Mutating a helical minibinder against a Kitasatospora DsbA family protein

The starting design was a 63-residue minibinder with three helices, modelled against a DsbA family protein from Kitasatospora. All structures and outcomes described here came from computation, and none was measured.

Target sequence: MTTEASLPRLELWCELQCPDCRTSLDDVRALRERYGDALTIEFRHFPLERHKHAYEAAEAAEEAFAQGQGWPFVEAVLARTEELAERGQELLIEVAAGLGLDTEEIELALVDGRHTLIVDADQAEGKAIGVTGTPTYVVAGQRLDGGQSQEGLRERIVALLEA

Starting binder sequence: QALSPSERELYAIARELKRYRRQRDEPGFDPEEYEELLERYEELFKEYFASDGAAARRRRRRQ

Predicted complex (target, then binder):
């Protein structure tokens, strides 16, 4: 076995007002622990229209990624999904501040459309490949639905990563 | 990384759409103008998504 083989990228289609996406963080953390820097886990925006603040949370997350702390931001907001549903942008700014992000840039990103195209392109791509809900994993050409507790999901992801 | 003319237009329209949405309950709001701008965005986005734009954006995503 050559050590030069790379793992396929793992994509997580996700939105920050979704409680099931909160649950998926356990799998994300376990996969990072297992593979370290050999695995790229890519966050893909899929804001659900029924969730009032999901779209603006995606815009703030993209700005947090631009500032180099995207995953800490995603994880912190998902830990507080009920607060996001109630507080909207106020929570997003509070989380950004707690991480030491440039909150003025977060605020601007929510109003000036700088990330609209990225979020819309992610959502359109997700729909085009059959994503209908969150969380959804895509790896090695396989789409795996990850809503509610899905027994064996992590094991299936591992099998696809290592095939 | 230089934006293409279509990307520049999409971002400009996105900014205007955000402004309109914030002001939709105000007396000066023109729903017909908003709908025209939205249709313009959707048309340009559809062309962008069908072209090299989606591929370029995928390449640009986080490291």
């Amino acid at each position: 076995m050559t050590t030069e083989a790379s793992l396929p990228r793992l994509e997580l289609w996700c939105e920050l007002q979704c409680p099931d996406c909160r649950t998926s963080l356990d799998d994300v953390r376990a996969l990072r622990e297992r593979y370290g820097d050999a695995l790229t886990i890519e966050f893909r925006h899929f804001p659900l229209e029924r969730h009032k603040h999901a779209y603006e949370a995606a815009e703030a997350a993209e700005e947090a990624f631009a500032q180099g702390q995207g995953w800490p931001f995603v994880e912190a907001v998902l830990a507080r999904t009920e607060e996001l549903a109630e507080r909207g942008q106020e929570l997003l700014i509070e989380v950004a501040a707690g991480l030491g992000l440039d909150t003025e840039e977060i605020e601007l990103a929510l109003v000036d459309g700088r990330h609209t195209l990225i979020v819309d392109a992610d959502q359109a791509e997700g729909k085009a490949i059959g994503v209908t809900g969150t969380p959804t994993y895509v790896v090695a050409g396989q789409r795996l639905d990850g809503g509610q507790s899905q027994e064996g999901l992590r094991e299936r992801i591992v099998a696809l990563l290592e095939a | 990384q230089a934006l293409s003319p279509s990307e520049r237009e999409l971002y400009a329209i996105a900014r205007e759409l955000k402004r309109y949405r914030r002001q939709r309950d105000e007396p000066g709001f023109d729903p017909e103008e908003y709908e025209e701008l939205l249709e313009r965005y959707e048309e340009l986005f559809k062309e962008y998504f069908a072209s090299d734009g989606a591929a370029a954006r995928r390449r640009r995503r986080r490291q």

The binder's first two helices lay along the target helix that runs from Thr116 to Glu125. From the first, Leu10 and Tyr11 touched target Leu117, while Lys18 and Arg22 reached the neighboring stretch around target Val111. The second presented Tyr41, Phe45, Tyr48 and Phe49, and arginines near the binder's C-terminus met target Glu62 and Glu125. Each step made one mutation in the current lead, initially this design, and was judged against it.

The first step, Y41V in the second helix, was predicted to bind much worse. Tyr41 had hydrogen-bonded to target Asp120, and with valine the binder could not be placed reliably. A short side chain without a hydroxyl cannot make that bond, which may explain the loss.

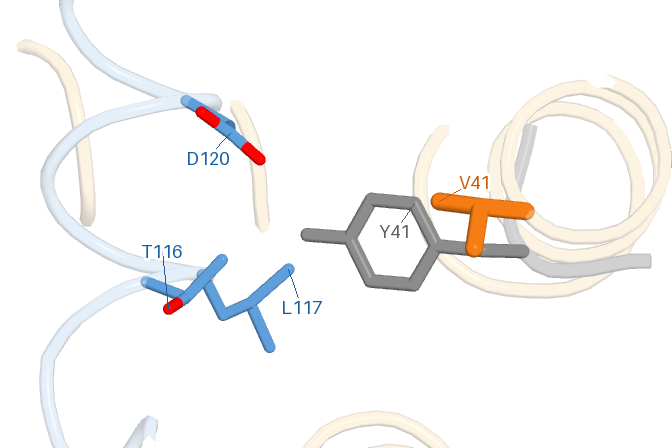
Y41V laid onto the earlier pose near target Thr116, Leu117 and Asp120, with the old side chain gray, the new one orange and target residues blue. Here and below, any dashes link polar atoms that lie close in one sampled model; the description keeps to bonds found in a majority of the models.

R58F, in the third helix, was expected to reduce affinity. Arg58 had formed a salt bridge with target Glu125, despite lying near the like-charged target Arg44. Phenylalanine settled against target Leu117, Ile118 and Ala121 instead, and binder Tyr11 lost touch with target Arg114. The new nonpolar contact apparently did not repay these losses.

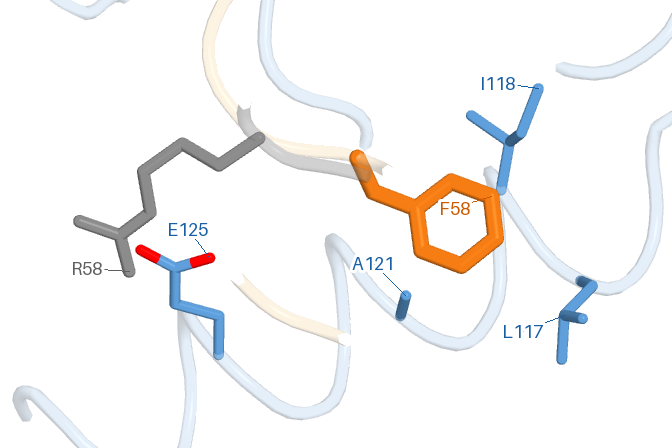
R58F with target Leu117, Ile118, Ala121 and Glu125.

R15Y, in the first helix, was predicted to be tolerated, with essentially no change. Arginine and tyrosine both rested against target Asp112, suggesting that this contact did not depend on a positive charge. The mutation was not kept.

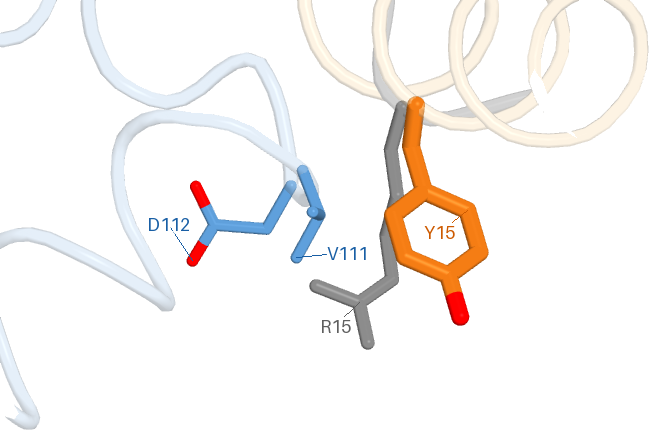
R15Y beside target Val111 and Asp112.

At the binder's C-terminus, Q63R was computed to be neutral and was not adopted. Gln63 had only grazed target Arg9, and arginine found no lasting partner, so there was probably little at stake.

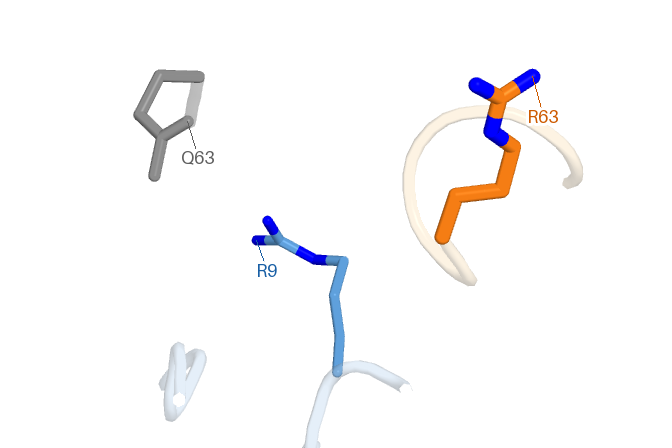
Q63R near target Arg9, with the old binder laid onto the new pose.

The next step, R22I, was predicted to bind worse. From the first helix, Arg22 had both leaned on target Val111 and hydrogen-bonded to its backbone. Isoleucine kept the nonpolar contact but has no side-chain donor, so the missing bond was the likely cost.

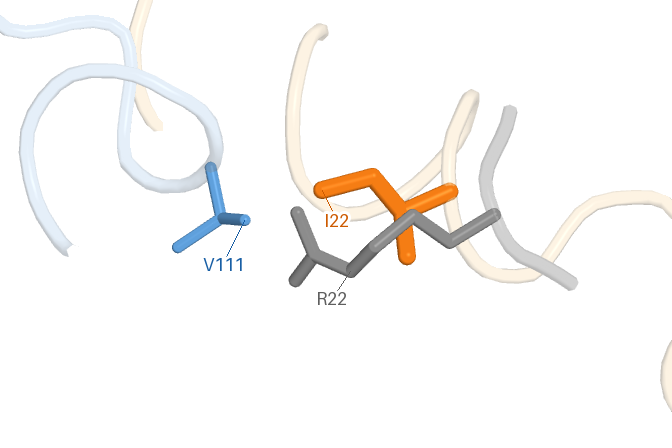
R22I next to target Val111.

One turn earlier, K18W was predicted to be severely damaging. Lys18 had made a salt bridge with target Glu59, bonded to the backbone of Leu110 and touched Val111 and Gly113. The variant had no dependable docking position. A bulky, neutral ring seems a poor substitute for a slender chain delivering an amino group to acidic and backbone oxygens.

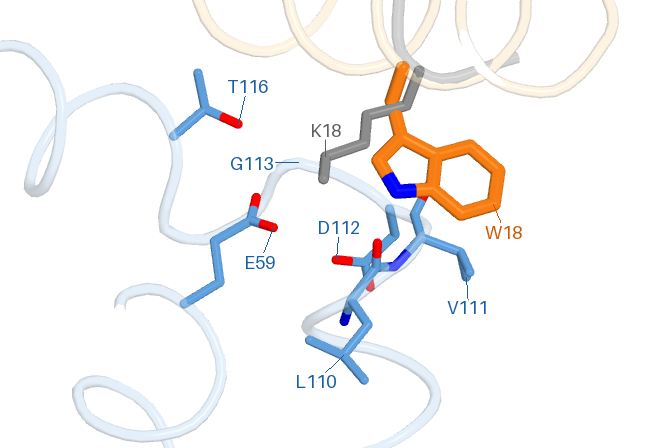
K18W laid onto the earlier pose among target Glu59, Leu110, Val111 and Gly113.

In the second helix, F49P was computed to be unfavorable. Phe49 had covered target Ala124 and Glu125, whereas proline reached only Ala121. Contacts shifted elsewhere too, including a new backbone bond between binder Arg61 and target Phe43. Losing the ring's coverage probably mattered, and proline may also have strained the helix.

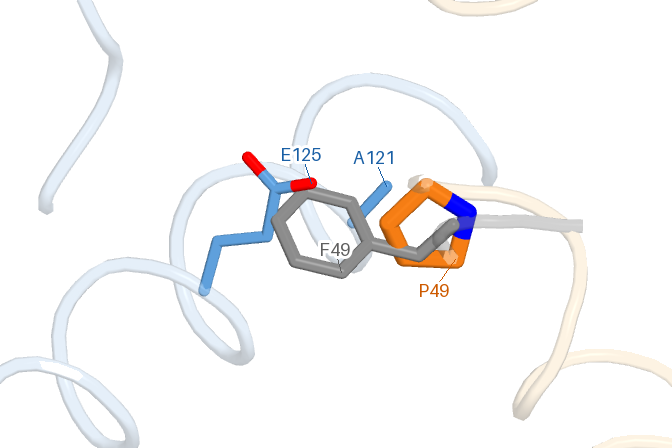
F49P with target Ala121 and Glu125, the old binder laid onto the new pose.

F45I was expected to reduce affinity sharply. Phe45 had spanned target Leu117, Asp120, Ala121 and Ala124, and isoleucine fell short of Ala124. Although binder Glu42 gained a salt bridge with target Lys127, the first helix lost contacts at Tyr11, Ala14 and Arg15. The ring may therefore have helped seat both helices.

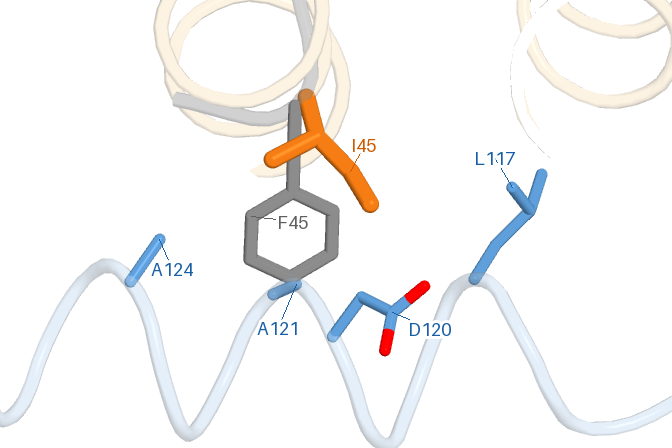
F45I against target Leu117, Asp120, Ala121 and Ala124, the old binder laid onto the new pose.

E7R, early in the first helix, was predicted to bind far worse. Glu7 had only brushed target Leu117, yet the variant gave no trustworthy complex. So faint a contact does not explain the size of the effect.

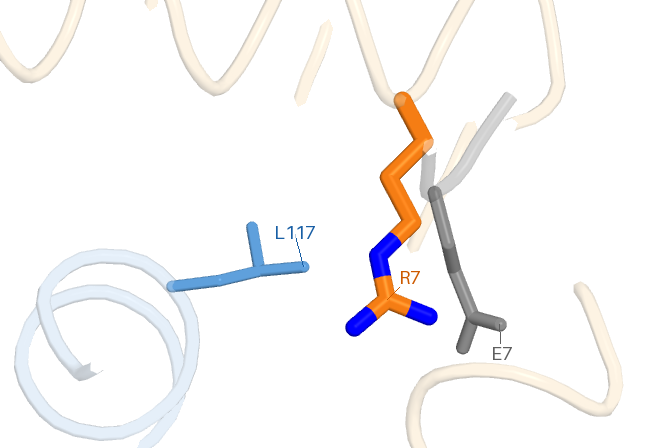
E7R near target Leu117.

F49W was computed to be strongly unfavorable. Tryptophan still touched target Glu125 but traded Ala124 for Ala121, and binder Lys18 lost contact with target Gly113. These modest shifts hardly account for the large drop, though the bigger ring may have fitted poorly.

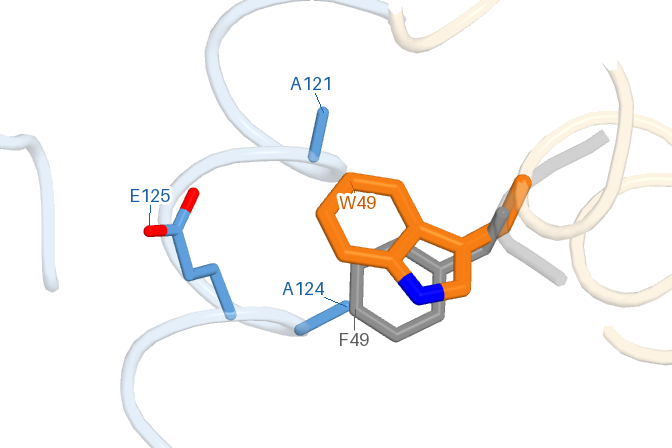
F49W with target Ala121, Ala124 and Glu125.

At the same position, F49N was predicted to be damaging. The small polar side chain merely skimmed target Ala121 and Ala124, and binder Phe45 slipped off target Leu117 as Tyr41 moved onto it. Proline, tryptophan and asparagine had all given up firm contact with Ala124, suggesting that phenylalanine's particular shape suited this spot.

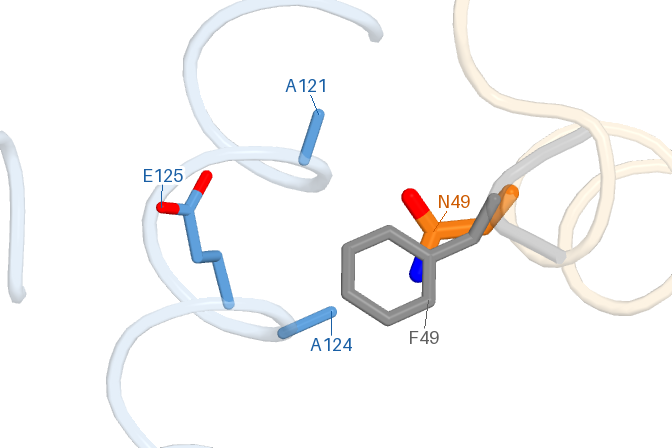
F49N with target Ala121, Ala124 and Glu125.

The neighboring mutation Y48Q was expected to reduce affinity greatly. Tyr48 had lain against target Leu117, and with glutamine no reliable binding arrangement emerged. A flexible amide is presumably a poor cover for a leucine side chain.

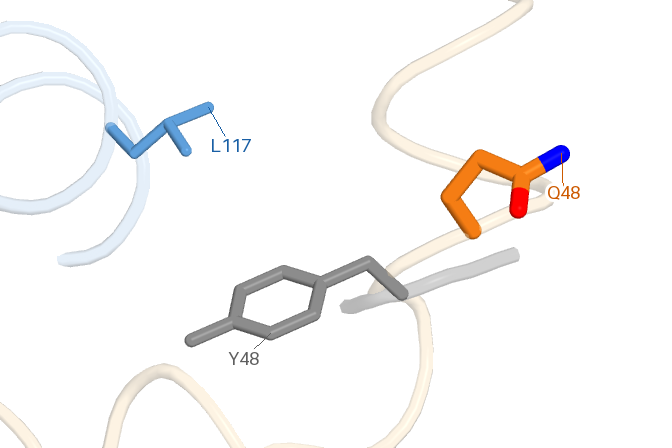
Y48Q beside target Leu117.

Y48W was predicted to bind better. Tryptophan preserved the contact with target Leu117 and extended it to Ala121, one helical turn along. Together with the glutamine result, this suggested that the position rewards a broad nonpolar face. The variant became the current lead.

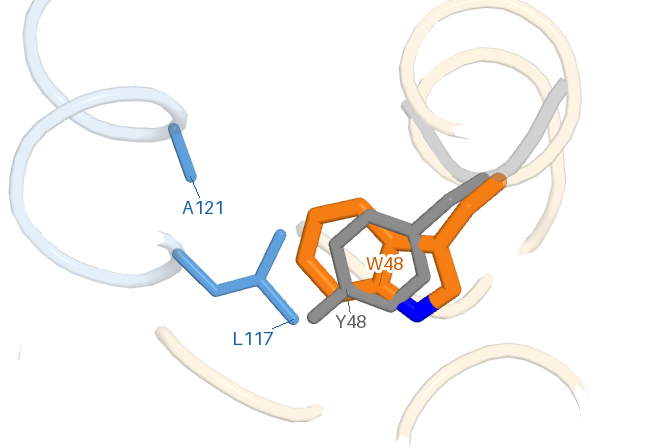
Y48W with target Leu117 and Ala121.

In the third helix, A54Y was expected to enhance affinity. Ala54 had made no consistent contact, whereas tyrosine lay against target Ala121 and Glu125 and hydrogen-bonded to the latter. A ring tipped with a hydroxyl plausibly suits a site where a small nonpolar residue adjoins an acid. Binder Arg58 also gained a salt bridge with target Glu11, and Tyr41 picked up target Thr116 and Leu117 while Phe45 left Leu117. The current lead now carried both Y48W and A54Y.

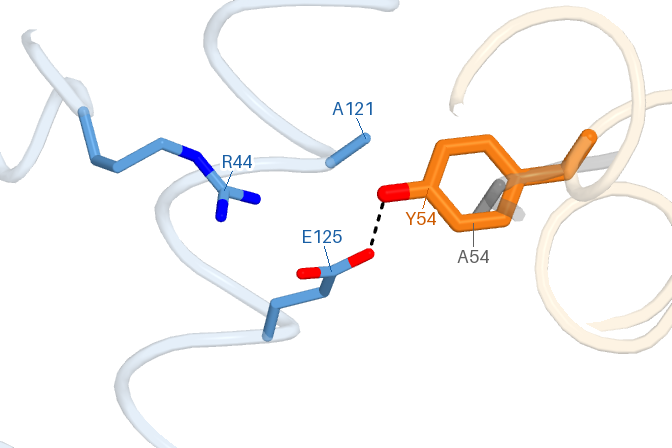
A54Y with target Arg44, Ala121 and Glu125.

A14K, in the first helix, was predicted to be highly damaging. Ala14 had sat against target Thr116. Lysine hydrogen-bonded to that residue and formed a salt bridge with target Asp120, but binder Lys18 lost its contact with target Val111, Arg22 its backbone bond there, and Tyr41 its contact with Thr116. The longer side chain probably disturbed a close fit, showing how attractive new bonds can come at the expense of existing ones.

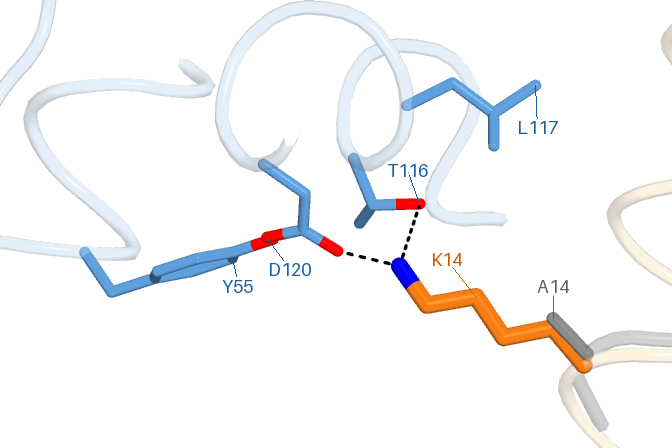
A14K with target Tyr55, Thr116, Leu117 and Asp120, the old binder laid onto the new pose.

In the binder's tail, R62L was computed to be unfavorable. Arg62 had bonded to the backbone of target Phe43, paired with target Glu62 and touched Phe65. Leucine lay by target Arg9 instead, bonding to it through the backbone, and binder Arg58 lost its salt bridge with target Glu125. The arginine's charged tip had likely helped tether this end.

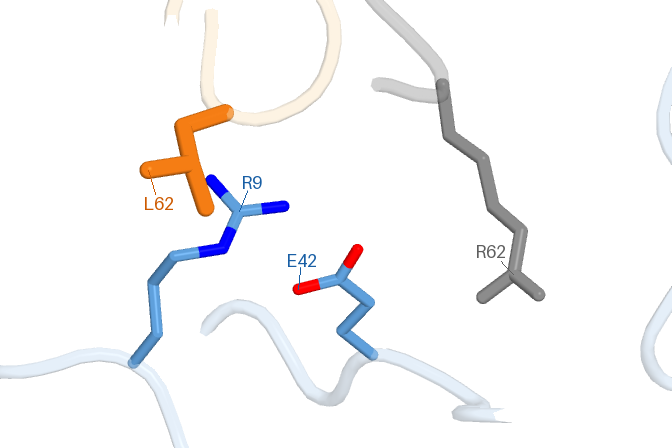
R62L near target Arg9 and Glu42, the old binder laid onto the new pose.

F45L was predicted to bind much worse. Leucine kept target Asp120 and Ala121 but, like isoleucine, missed Ala124, and binder Tyr11, Ala14 and Arg15 again lost contacts. Binder Arg21 gained a salt bridge with target Asp120, evidently without compensating. Nonpolar character alone seemed insufficient here.

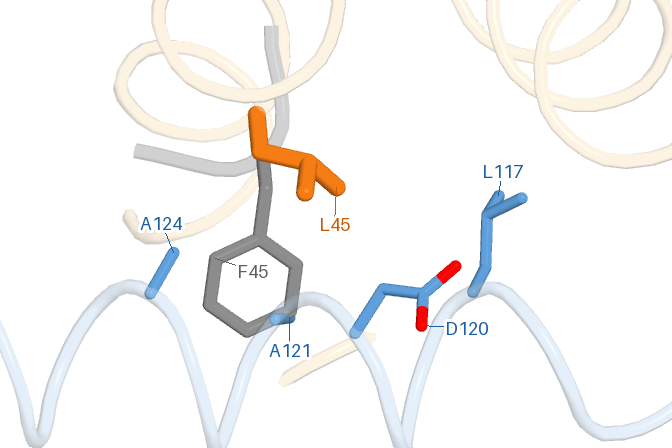
F45L against target Leu117, Asp120, Ala121 and Ala124, the old binder laid onto the new pose.

L10A, in the first helix, was computed to be very unfavorable. Alanine still touched target Leu117, as leucine had, but binder Phe45 and Phe49 both lost target Ala124, and Arg62 lost its bond to target Phe43. Despite new contacts elsewhere, the pattern suggested that leucine's bulk had helped set how the whole binder sat.

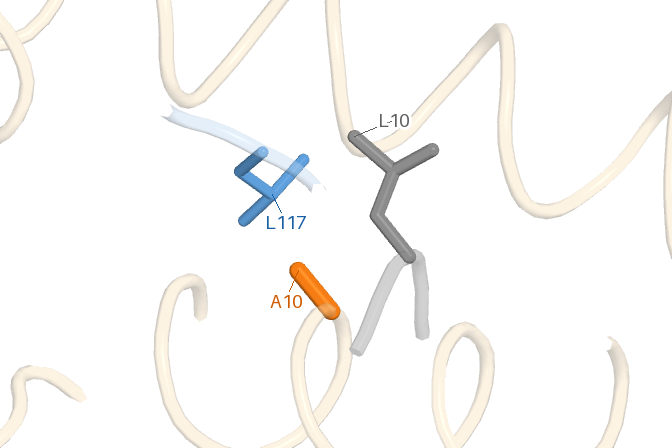
L10A beside target Leu117.

F45A was expected to reduce affinity drastically. The ring that had covered target Asp120, Ala121 and Ala124 was reduced to a methyl group, and the binder's position became uncertain. As with isoleucine and leucine, the likely problem was too little reach across the target helix.

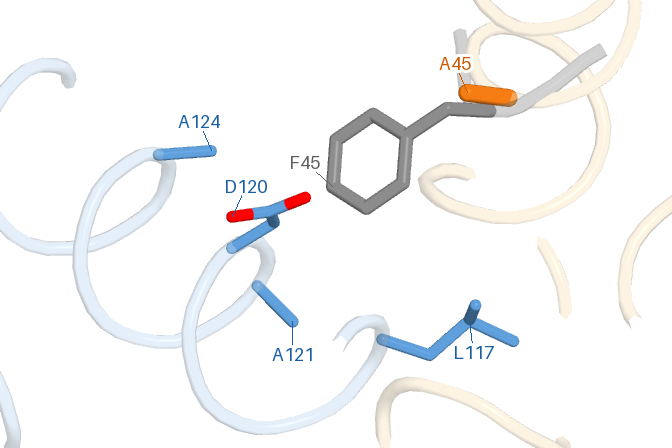
F45A laid onto the earlier pose by target Leu117, Asp120, Ala121 and Ala124.

The best design overall carried Y48W and A54Y. It was predicted to bind far better than the starting design, and its interface was modelled with confidence.

Final binder sequence: QALSPSERELYAIARELKRYRRQRDEPGFDPEEYEELLERYEELFKEWFASDGYAARRRRRRQ

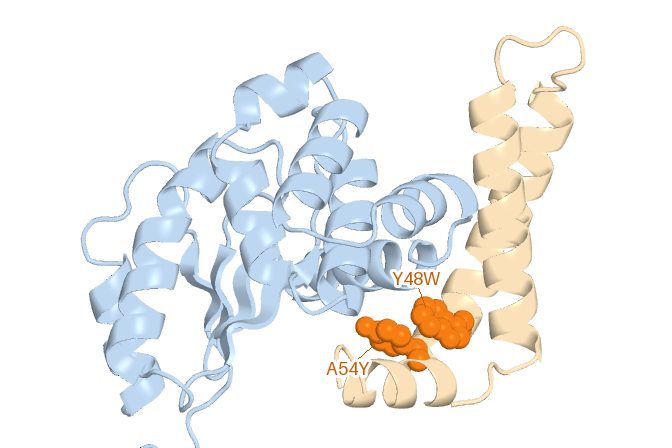
The whole final complex, with the target pale blue, the binder pale orange and the Y48W and A54Y side chains as orange spheres.

Taken together, the predictions favored a binder that covers the target helix from Leu117 to Glu125 with well-fitted aromatic rings. Binder position 48 did best with tryptophan over target Leu117 and Ala121, and position 54 with tyrosine against Ala121 and Glu125. Positions 45 and 49 preferred phenylalanine, which reached target Ala124. On the first helix, leucine was favored at position 10, next to target Leu117, and a small alanine at position 14, next to Thr116.

Around that patch, the predictions favored hydrogen-bond donors and positive charges: binder Tyr41 for target Asp120, Lys18 for Glu59 and the Leu110 backbone, Arg22 for the Val111 backbone, Arg58 for Glu125 and nearby acids, and Arg62 for Glu62 and the Phe43 backbone. Binder positions 15 and 63 each tolerated the one substitution tried. The changes to avoid, by these predictions, were swapping those polar anchors for nonpolar residues, shrinking Leu10 or the interface rings, enlarging Phe49, putting lysine at position 14 and reversing the charge of Glu7.